User: How does this nanobody sit on its target, an acetyltransferase from Entotheonella?

Target: MGEGVWIRKHAIIGTNVAIGHYTHIGKKAEIGDTVADLYGVSIGDWSSIGKHTTIGFNVLVGHYTTVRKKVRIGNLVTIGDYVYIGKKAEICDGTVIPDYSVIPPNTKVGCP

Starting nanobody: QVKLQESGGGLVQPGGSLRLSCASSVPPRRFEYMGWYRQAPGKQRELVAGIVLYGRTFYADSVKGRFTISRDDAKNTVFLQMNSLTTEDTAVYYCNAEGWPRYDDADYWGQGTQVTVSS

In silico complex, binder last:
């Protein structure tokens, strides 16, 4: 955990999760897997993960990136720096979201 | 205490234009996101347009090329310019804002302004 990290109550953080400096994790967010967890999650500095958002395993979230509430991020996802992911968006397995991308609310990306 | 107030709605003929305004009691930079949703009778509220940090914007497919979102930081106001209106644009339009999650984990909504496109 980095300096100044704020993890709100009832968030569930897996065993191989690295969280950068000054990053905020919202209430009841679920990040990574606590069972047989060989695959990590890395979240950069000054980023935010909204309440009730879920993130699978083998995920990278960059710096200065905001994931709003109730977003579903699958496995093997790469999210760059300065990204905005709107509430209730779904980012499906294997998706790469470039730096500075804006994903509108309720949008599915990389989904079948 | 954050307050959002919409104005500029009304009755307009198909093909016409309207400009909606959303006045904020706080400067727009206090929000990570400001935008517009709309709700027609019998339908769910849907995204229309949004503006986020660094001037980046996005639009629902149904309004791309016809609507433009912008903001005036000096006036604490976000605008929606609506051109080439059709009857399918008839709805109550709501201003919406989301604060920076680390400091403000709430959604803010205005009261709505009616837009009616009718001949």
């Amino acid at each position: 955990m980095g300096e100044g990290v704020w993890i709100r109550k009832h968030a569930i953080i897996g065993t191989n999760v690295a969280i950068g400096h000054y990053t905020h994790i919202g209430k009841k967010a679920e990040i990574g897997d606590t069972v047989a967890d060989l695959y990590g999650v890395s979240i950069g500095d000054w980023s935010s993960i909204g309440k009730h958002t879920t993130i699978g395993f083998n995920v990278l979230v960059g710096h200065y990136t905001t994931v709003r509430k109730k977003v579903r991020i699958g496995n093997l996802v790469t999210i760059g720096d300065y990204v905005y992911i709107g509430k209730k968006a779904e980012i499906c397995d294997g998706t790469v979201i470039p730096d500075y991308s804006v994903i509108p609310p309720n949008t599915k990306v990389g989904c079948p | 205490q954050v307050k959002l107030q919409e104005s500029g709605g009304g009755l307009v003929q198909p093909g016409g234009s309207l400009r909606l305004s959303c006045a904020s009691s706080v400067p727009p930079r206090r929000f990570e996101y400001m935008g517009w949703y709309r709700q027609a009778p019998g339908k769910q509220r849907e995204l229309v347009a949004g503006i986020v940090l660094y001037g980046r914007t996005f639009y629902a497919d149904s309004v791309k090329g016809r609507f433009t979102i912008s903001r005036d930081d000096a006036k604490n106001t976000v605008f929606l310019q609506m051109n080439s209106l059709t009857t399918e644009d008839t709805a109550v339009y709501y201003c919406n804002a989301e604060g920076w999650p680390r400091y403000d984990d709430a959604d803010y909504w205005g009261q709505g302004t009616q837009v009616t496109v009718s001949s």

Advisor: Every structure and binding outcome here is computed, not measured. Numbering runs sequentially along each chain, without an antibody scheme.

The binder's Glu32 in CDR1 and Glu98 and Asp107 in CDR3 form salt bridges with a basic target patch: Arg68, Lys69 and Lys87. In CDR2, Phe58 lies against target Tyr84, Val102, Pro104 and Pro105, while Arg56 hydrogen-bonds to the backbone of target Tyr82 and Tyr100.

User: What do Leu53Ile, Pro101Val and Asp105Glu do?

Advisor: Together they are expected to help, and this candidate becomes the running best. In CDR3, Asp105 only grazes target Lys51, whereas Glu105 forms a salt bridge with target Arg68 and hydrogen-bonds to the backbone of Lys51 and Lys69. Val101 keeps target Ser48 and trades Arg68 for Gly50; position 53 in CDR2 has no steady contact either way. Glutamate's longer reach may explain the gain, though no substitution is isolated.

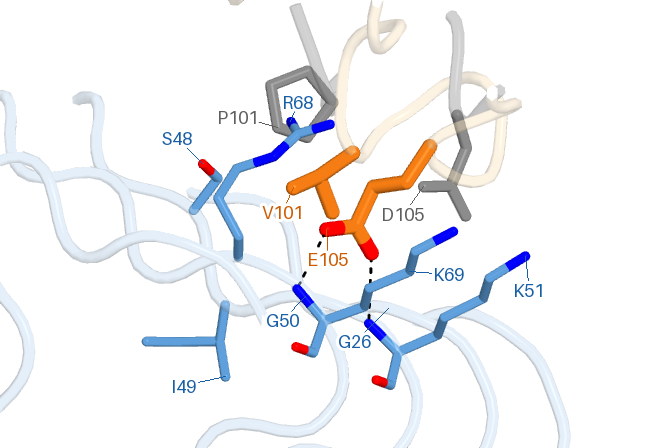
Pro101Val and Asp105Glu near target Ser48, Lys51, Arg68 and Lys69, with old side chains gray, new ones orange and target residues blue. Only one of the repeated predictions is pictured each time, with dashes for its possible hydrogen bonds; the text counts only contacts that most of the models share.

User: What about Arg56Ile and Arg102Ile?

Advisor: They are expected to hurt badly, so the running best stands. Ile56 still touches target Val102 but cannot make arginine's backbone hydrogen bonds, a plausible cause. In CDR3, Ile102 retains the contacts with target Arg8 and His24 and adds Trp6.

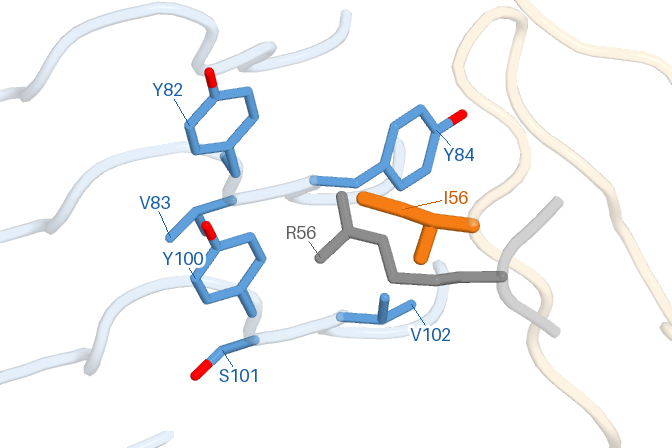
Arg56Ile beside target Tyr82, Tyr100 and Val102.

User: And Tyr33Glu, Phe58Tyr and Tyr103His?

Advisor: This candidate is expected to hurt and is dropped. Glu33 turns a faint contact with target Tyr84 into a hydrogen bond, Tyr58 keeps phenylalanine's partners, and His103 just brushes target Arg8. However, binder Glu32 loses target Thr66 and Arg68, which may outweigh the gains.

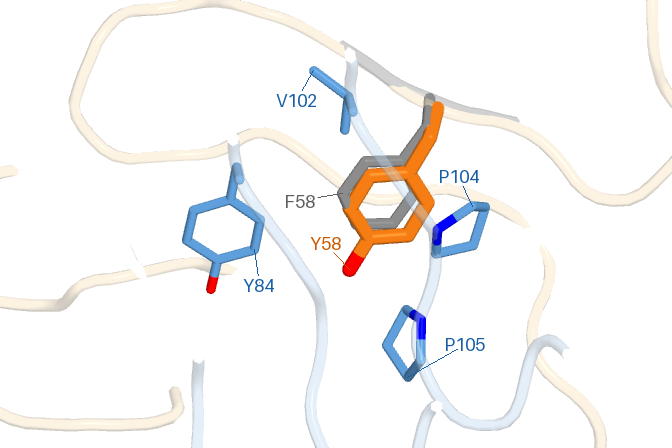
Phe58Tyr beside target Val102, Pro104 and Pro105.

User: How does Gly99Leu with Glu105Asp fare?

Advisor: The pair is expected to hurt severely and is discarded. No reliable pose emerges. In the running best, the backbone of Gly99 bonds to target Arg68; leucine might crowd that spot, while the shorter Asp105 might fall short of glutamate's partners.

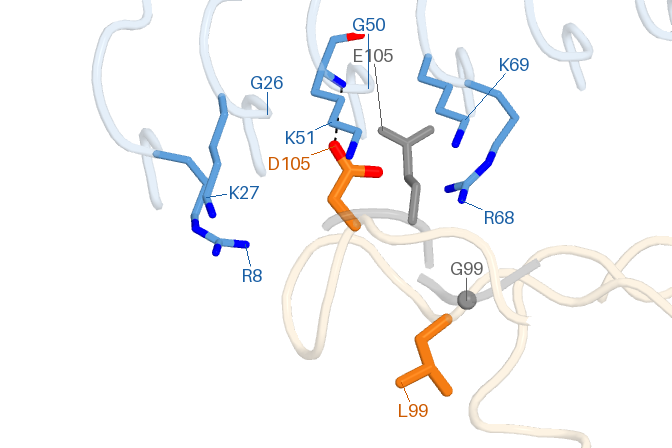
Glu105Asp and Gly99Leu near target Lys51, Arg68 and Lys69.

User: What of Val52Pro, Glu98Tyr and Glu105Arg?

Advisor: These are expected to hurt greatly and are not kept. The binder's placement becomes uncertain. Two acids that pair with the target's basic patch disappear, and Arg105 could be repelled there. Proline may also disturb CDR2 where Val52 meets target Tyr84.

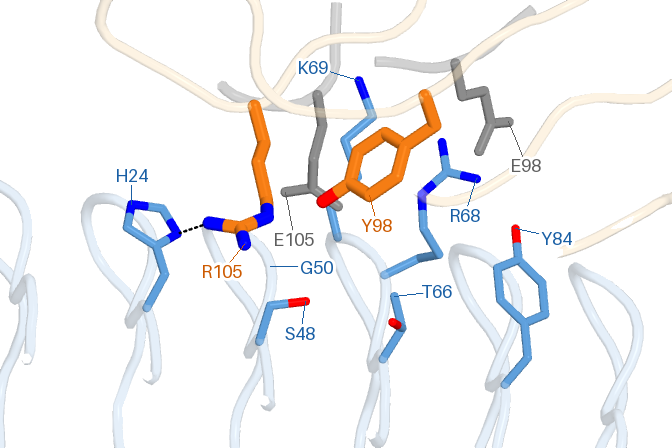
Glu105Arg and Glu98Tyr near target Arg68, Lys69 and Tyr84.

User: And Glu98Met, Trp100Gly and Asp104Phe?

Advisor: Expect these CDR3 substitutions to hurt substantially, leaving the running best in place. There is no dependable pose, but methionine cannot replace Glu98's salt bridges to target Arg68 and Lys87. Beforehand, Trp100 skims target Arg68 and the backbone of Asp104 bonds to target Lys51; replacing them might reshape the loop.

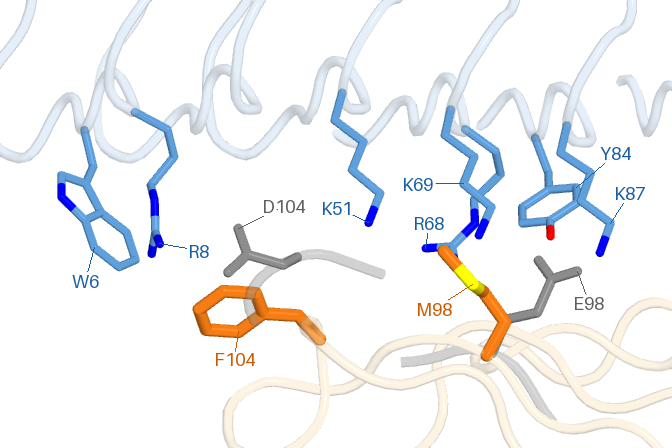
Glu98Met and Asp104Phe laid onto the earlier design's pose, near target Lys51, Arg68 and Lys87.

User: What happens with Arg56Asp and Asn96Tyr?

Advisor: They are expected to hurt heavily and are set aside. Asp56, like isoleucine, keeps target Val102 but loses both backbone hydrogen bonds. In CDR3, Tyr96 bonds to target Lys87, which asparagine scarcely reaches, while binder Glu98 loses its salt bridge to that lysine. Either loss could matter.

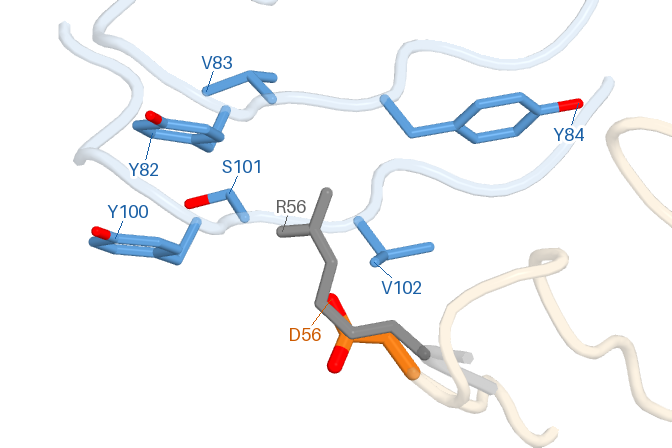
Arg56Asp beside target Tyr82, Tyr100 and Val102.

User: How about Phe58Tyr with Asp104Gly?

Advisor: This candidate is expected to hurt sharply and goes no further. It cannot be placed with confidence. Tyrosine brings a hydroxyl to a largely nonpolar target patch, and glycine may loosen the binder backbone that bonds to target Lys51.

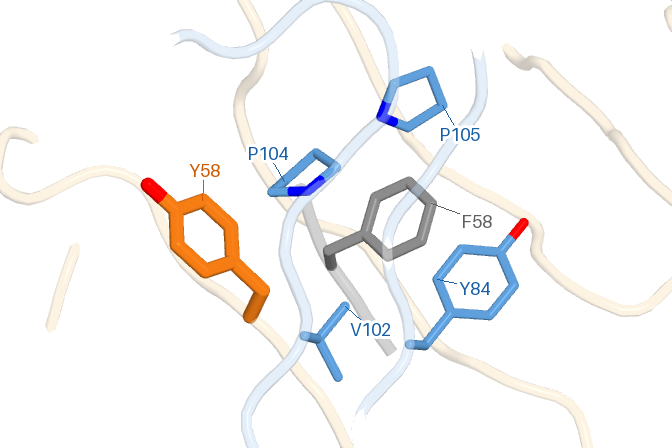
Phe58Tyr near target Tyr84, Val102, Pro104 and Pro105.

User: And Gly55Asp, Phe58Tyr and Asp107Glu?

Advisor: They are expected to hurt, so none carries forward. Position 55 in CDR2 still lacks a steady contact, while Tyr58 and Glu107 keep their predecessors' partners. Despite gains elsewhere, binder Gly99 loses target Arg68 and binder Val101 loses target Ser48 and Gly50, suggesting an unfavorable CDR3 shift.

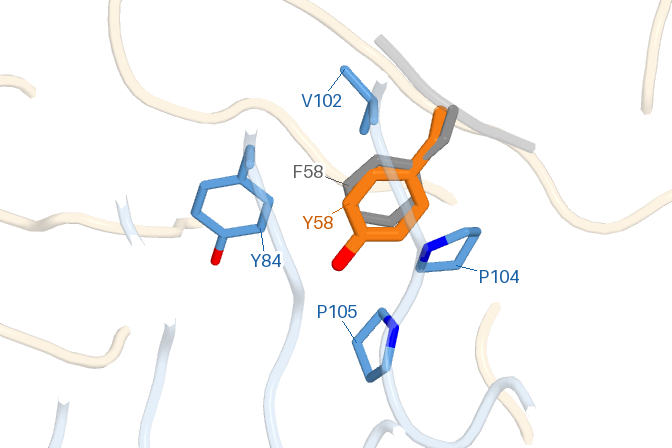
Phe58Tyr with target Val102, Pro104 and Pro105.

User: What do Val52Ile and Asp107Pro do?

Advisor: They are expected to hurt considerably and are dropped. No trustworthy pose remains. Proline removes Asp107's salt bridges to target Lys69 and Lys87 and constrains the backbone, while isoleucine adds bulk where Val52 meets target Tyr84.

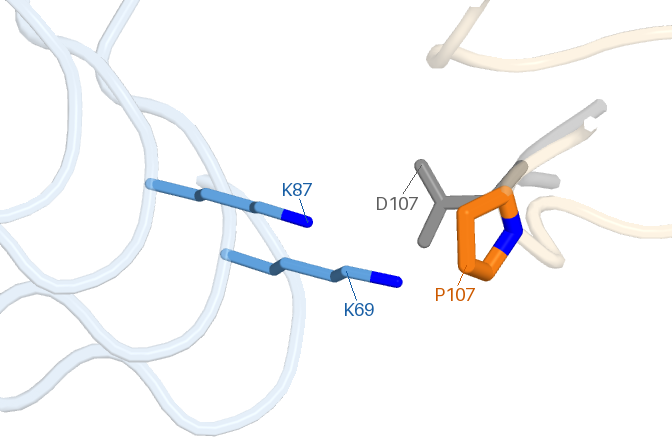
Asp107Pro beside target Lys69 and Lys87.

User: And Tyr33Arg with Asp107Pro?

Advisor: This pair is also expected to hurt badly and is not kept. Its pose is unresolved. The same acid is missing, and arginine replaces a light contact with target Tyr84 with positive charge, which may suit this basic surface poorly.

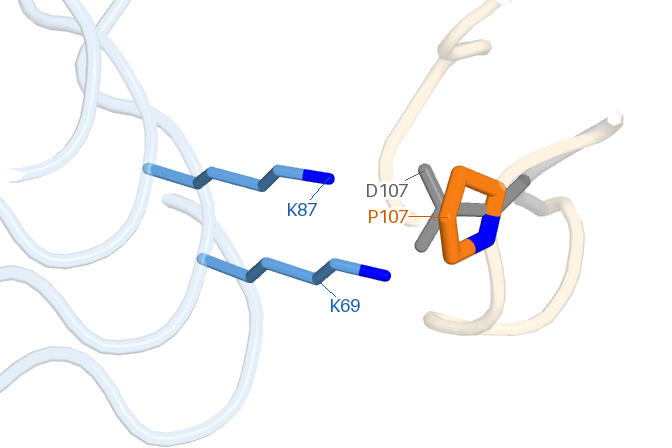
Asp107Pro laid onto the earlier design's pose, beside target Lys69 and Lys87.

User: What about Phe58Val, Asn96Ser and Arg102Pro?

Advisor: Expect them to hurt severely; the running best stays. Without a credible pose, reasons are tentative. Valine may be too small to cover Phe58's patch, and proline could disrupt Arg102's backbone bond to target Arg8. Asn96 has little contact to lose.

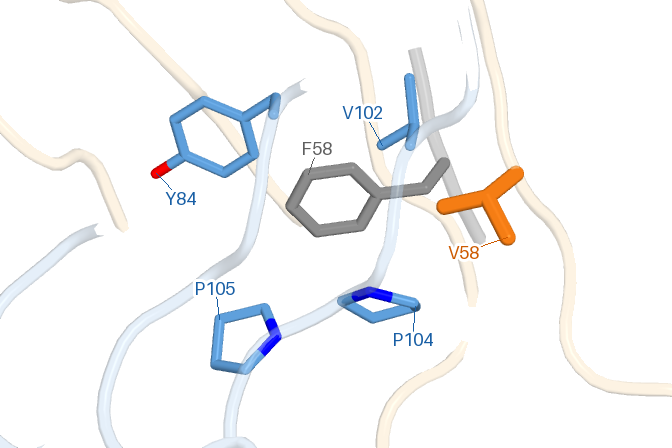
Phe58Val beside target Val102, Pro104 and Pro105.

User: How do Val101Leu and Asp104Gln fare?

Advisor: They are expected to hurt greatly and are discarded. The binder has no clear placement. Leucine may be too large where Val101 meets target Ser48 and Gly50, and glutamine removes a negative charge near target Lys51.

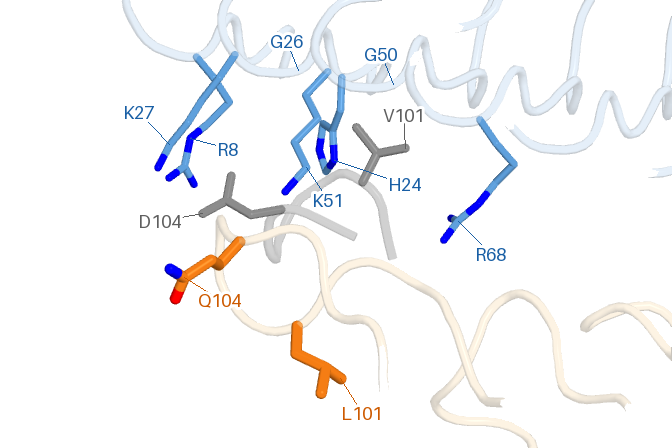
Val101Leu and Asp104Gln laid onto the earlier design's pose, near target His24, Gly50 and Lys51.

User: And Asp104Ala with Asp107Pro?

Advisor: This candidate is expected to hurt heavily and is set aside. Its pose is uncertain, but CDR3 loses two acids at positions contacting target Lys51, Lys69 and Lys87, plausibly spoiling the charge match.

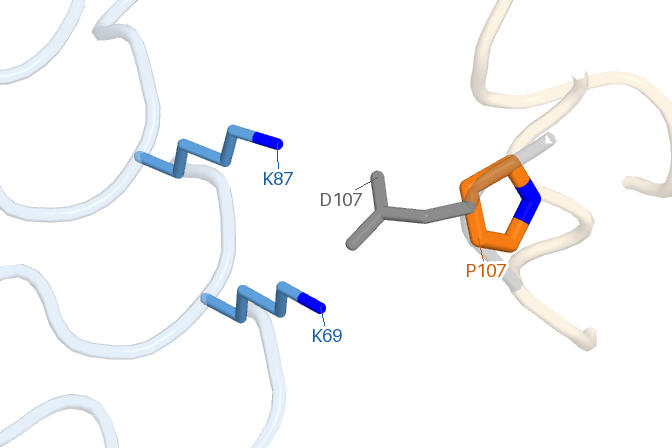
Asp107Pro near target Lys69 and Lys87.

User: What of Glu32Asp and Trp100Pro?

Advisor: These are expected to help, giving a new running best. Asp32 keeps the salt bridge to target Arg68 but gives up Thr66. Pro100, like tryptophan, only grazes target Arg68, and binder Tyr54 gains contact with target Tyr82. The contacts do not clearly explain the gain; proline may steady CDR3.

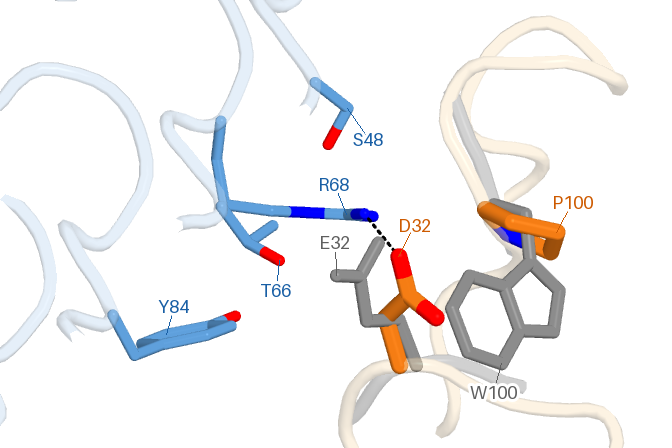
Glu32Asp and Trp100Pro near target Thr66 and Arg68.

User: And Tyr33Glu with Asp107Glu?

Advisor: The pair is expected to help and is carried forward. Glu33 rests against and hydrogen-bonds to target Tyr84, which Tyr33 hardly touches. In the preceding running best, Asp107 only brushes target Lys69 and Lys87; Glu107 forms salt bridges with both, probably through its extra length. Binder Ile53 also gains target Tyr84. Each substitution appears earlier in a losing candidate, so context seems to matter.

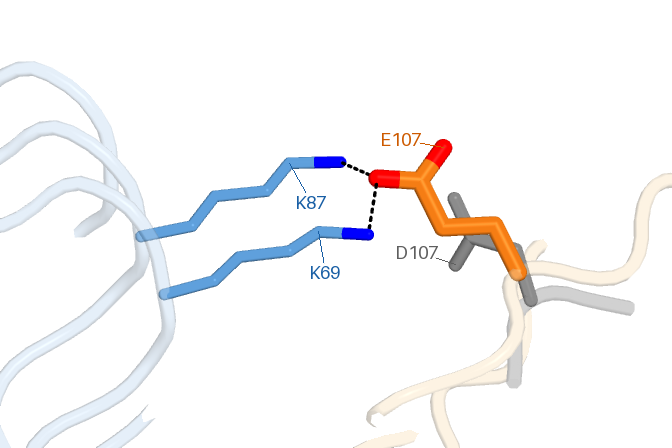
Asp107Glu beside target Lys69 and Lys87.

User: Which design is best overall?

Advisor: The one combining Glu32Asp, Tyr33Glu, Leu53Ile, Trp100Pro, Pro101Val, Asp105Glu and Asp107Glu. It has a confidently modelled interface and is predicted to be far better than the start.

Final nanobody: QVKLQESGGGLVQPGGSLRLSCASSVPPRRFDEMGWYRQAPGKQRELVAGIVIYGRTFYADSVKGRFTISRDDAKNTVFLQMNSLTTEDTAVYYCNAEGPVRYDEAEYWGQGTQVTVSS

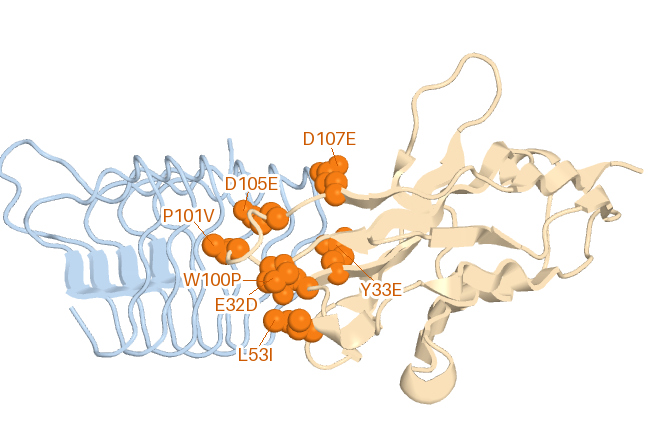
The whole final complex, with the target pale blue, the binder pale orange and side chains that differ from the start as orange spheres.

User: What does this target want from a binder?

Advisor: The predictions favor acids facing its basic residues: binder Asp32, Glu98, Glu105 and Glu107 around target Arg68, Lys69 and Lys87, and binder Asp104, which in the final design pairs with target Arg8 and Lys27. They also favor binder Glu33 bonding to target Tyr84, Arg56 donating hydrogen bonds to the target backbone, and Phe58 covering the valine and proline patch. In CDR3, they favor compact Gly99, Pro100 and Val101, followed by Arg102 against target Trp6 and His24.

They disfavor removing the CDR3 acids, replacing Arg56 or Phe58, enlarging binder positions 99 or 101, and putting proline at 102 or 107. Because every candidate combines substitutions, these individual preferences remain inferences.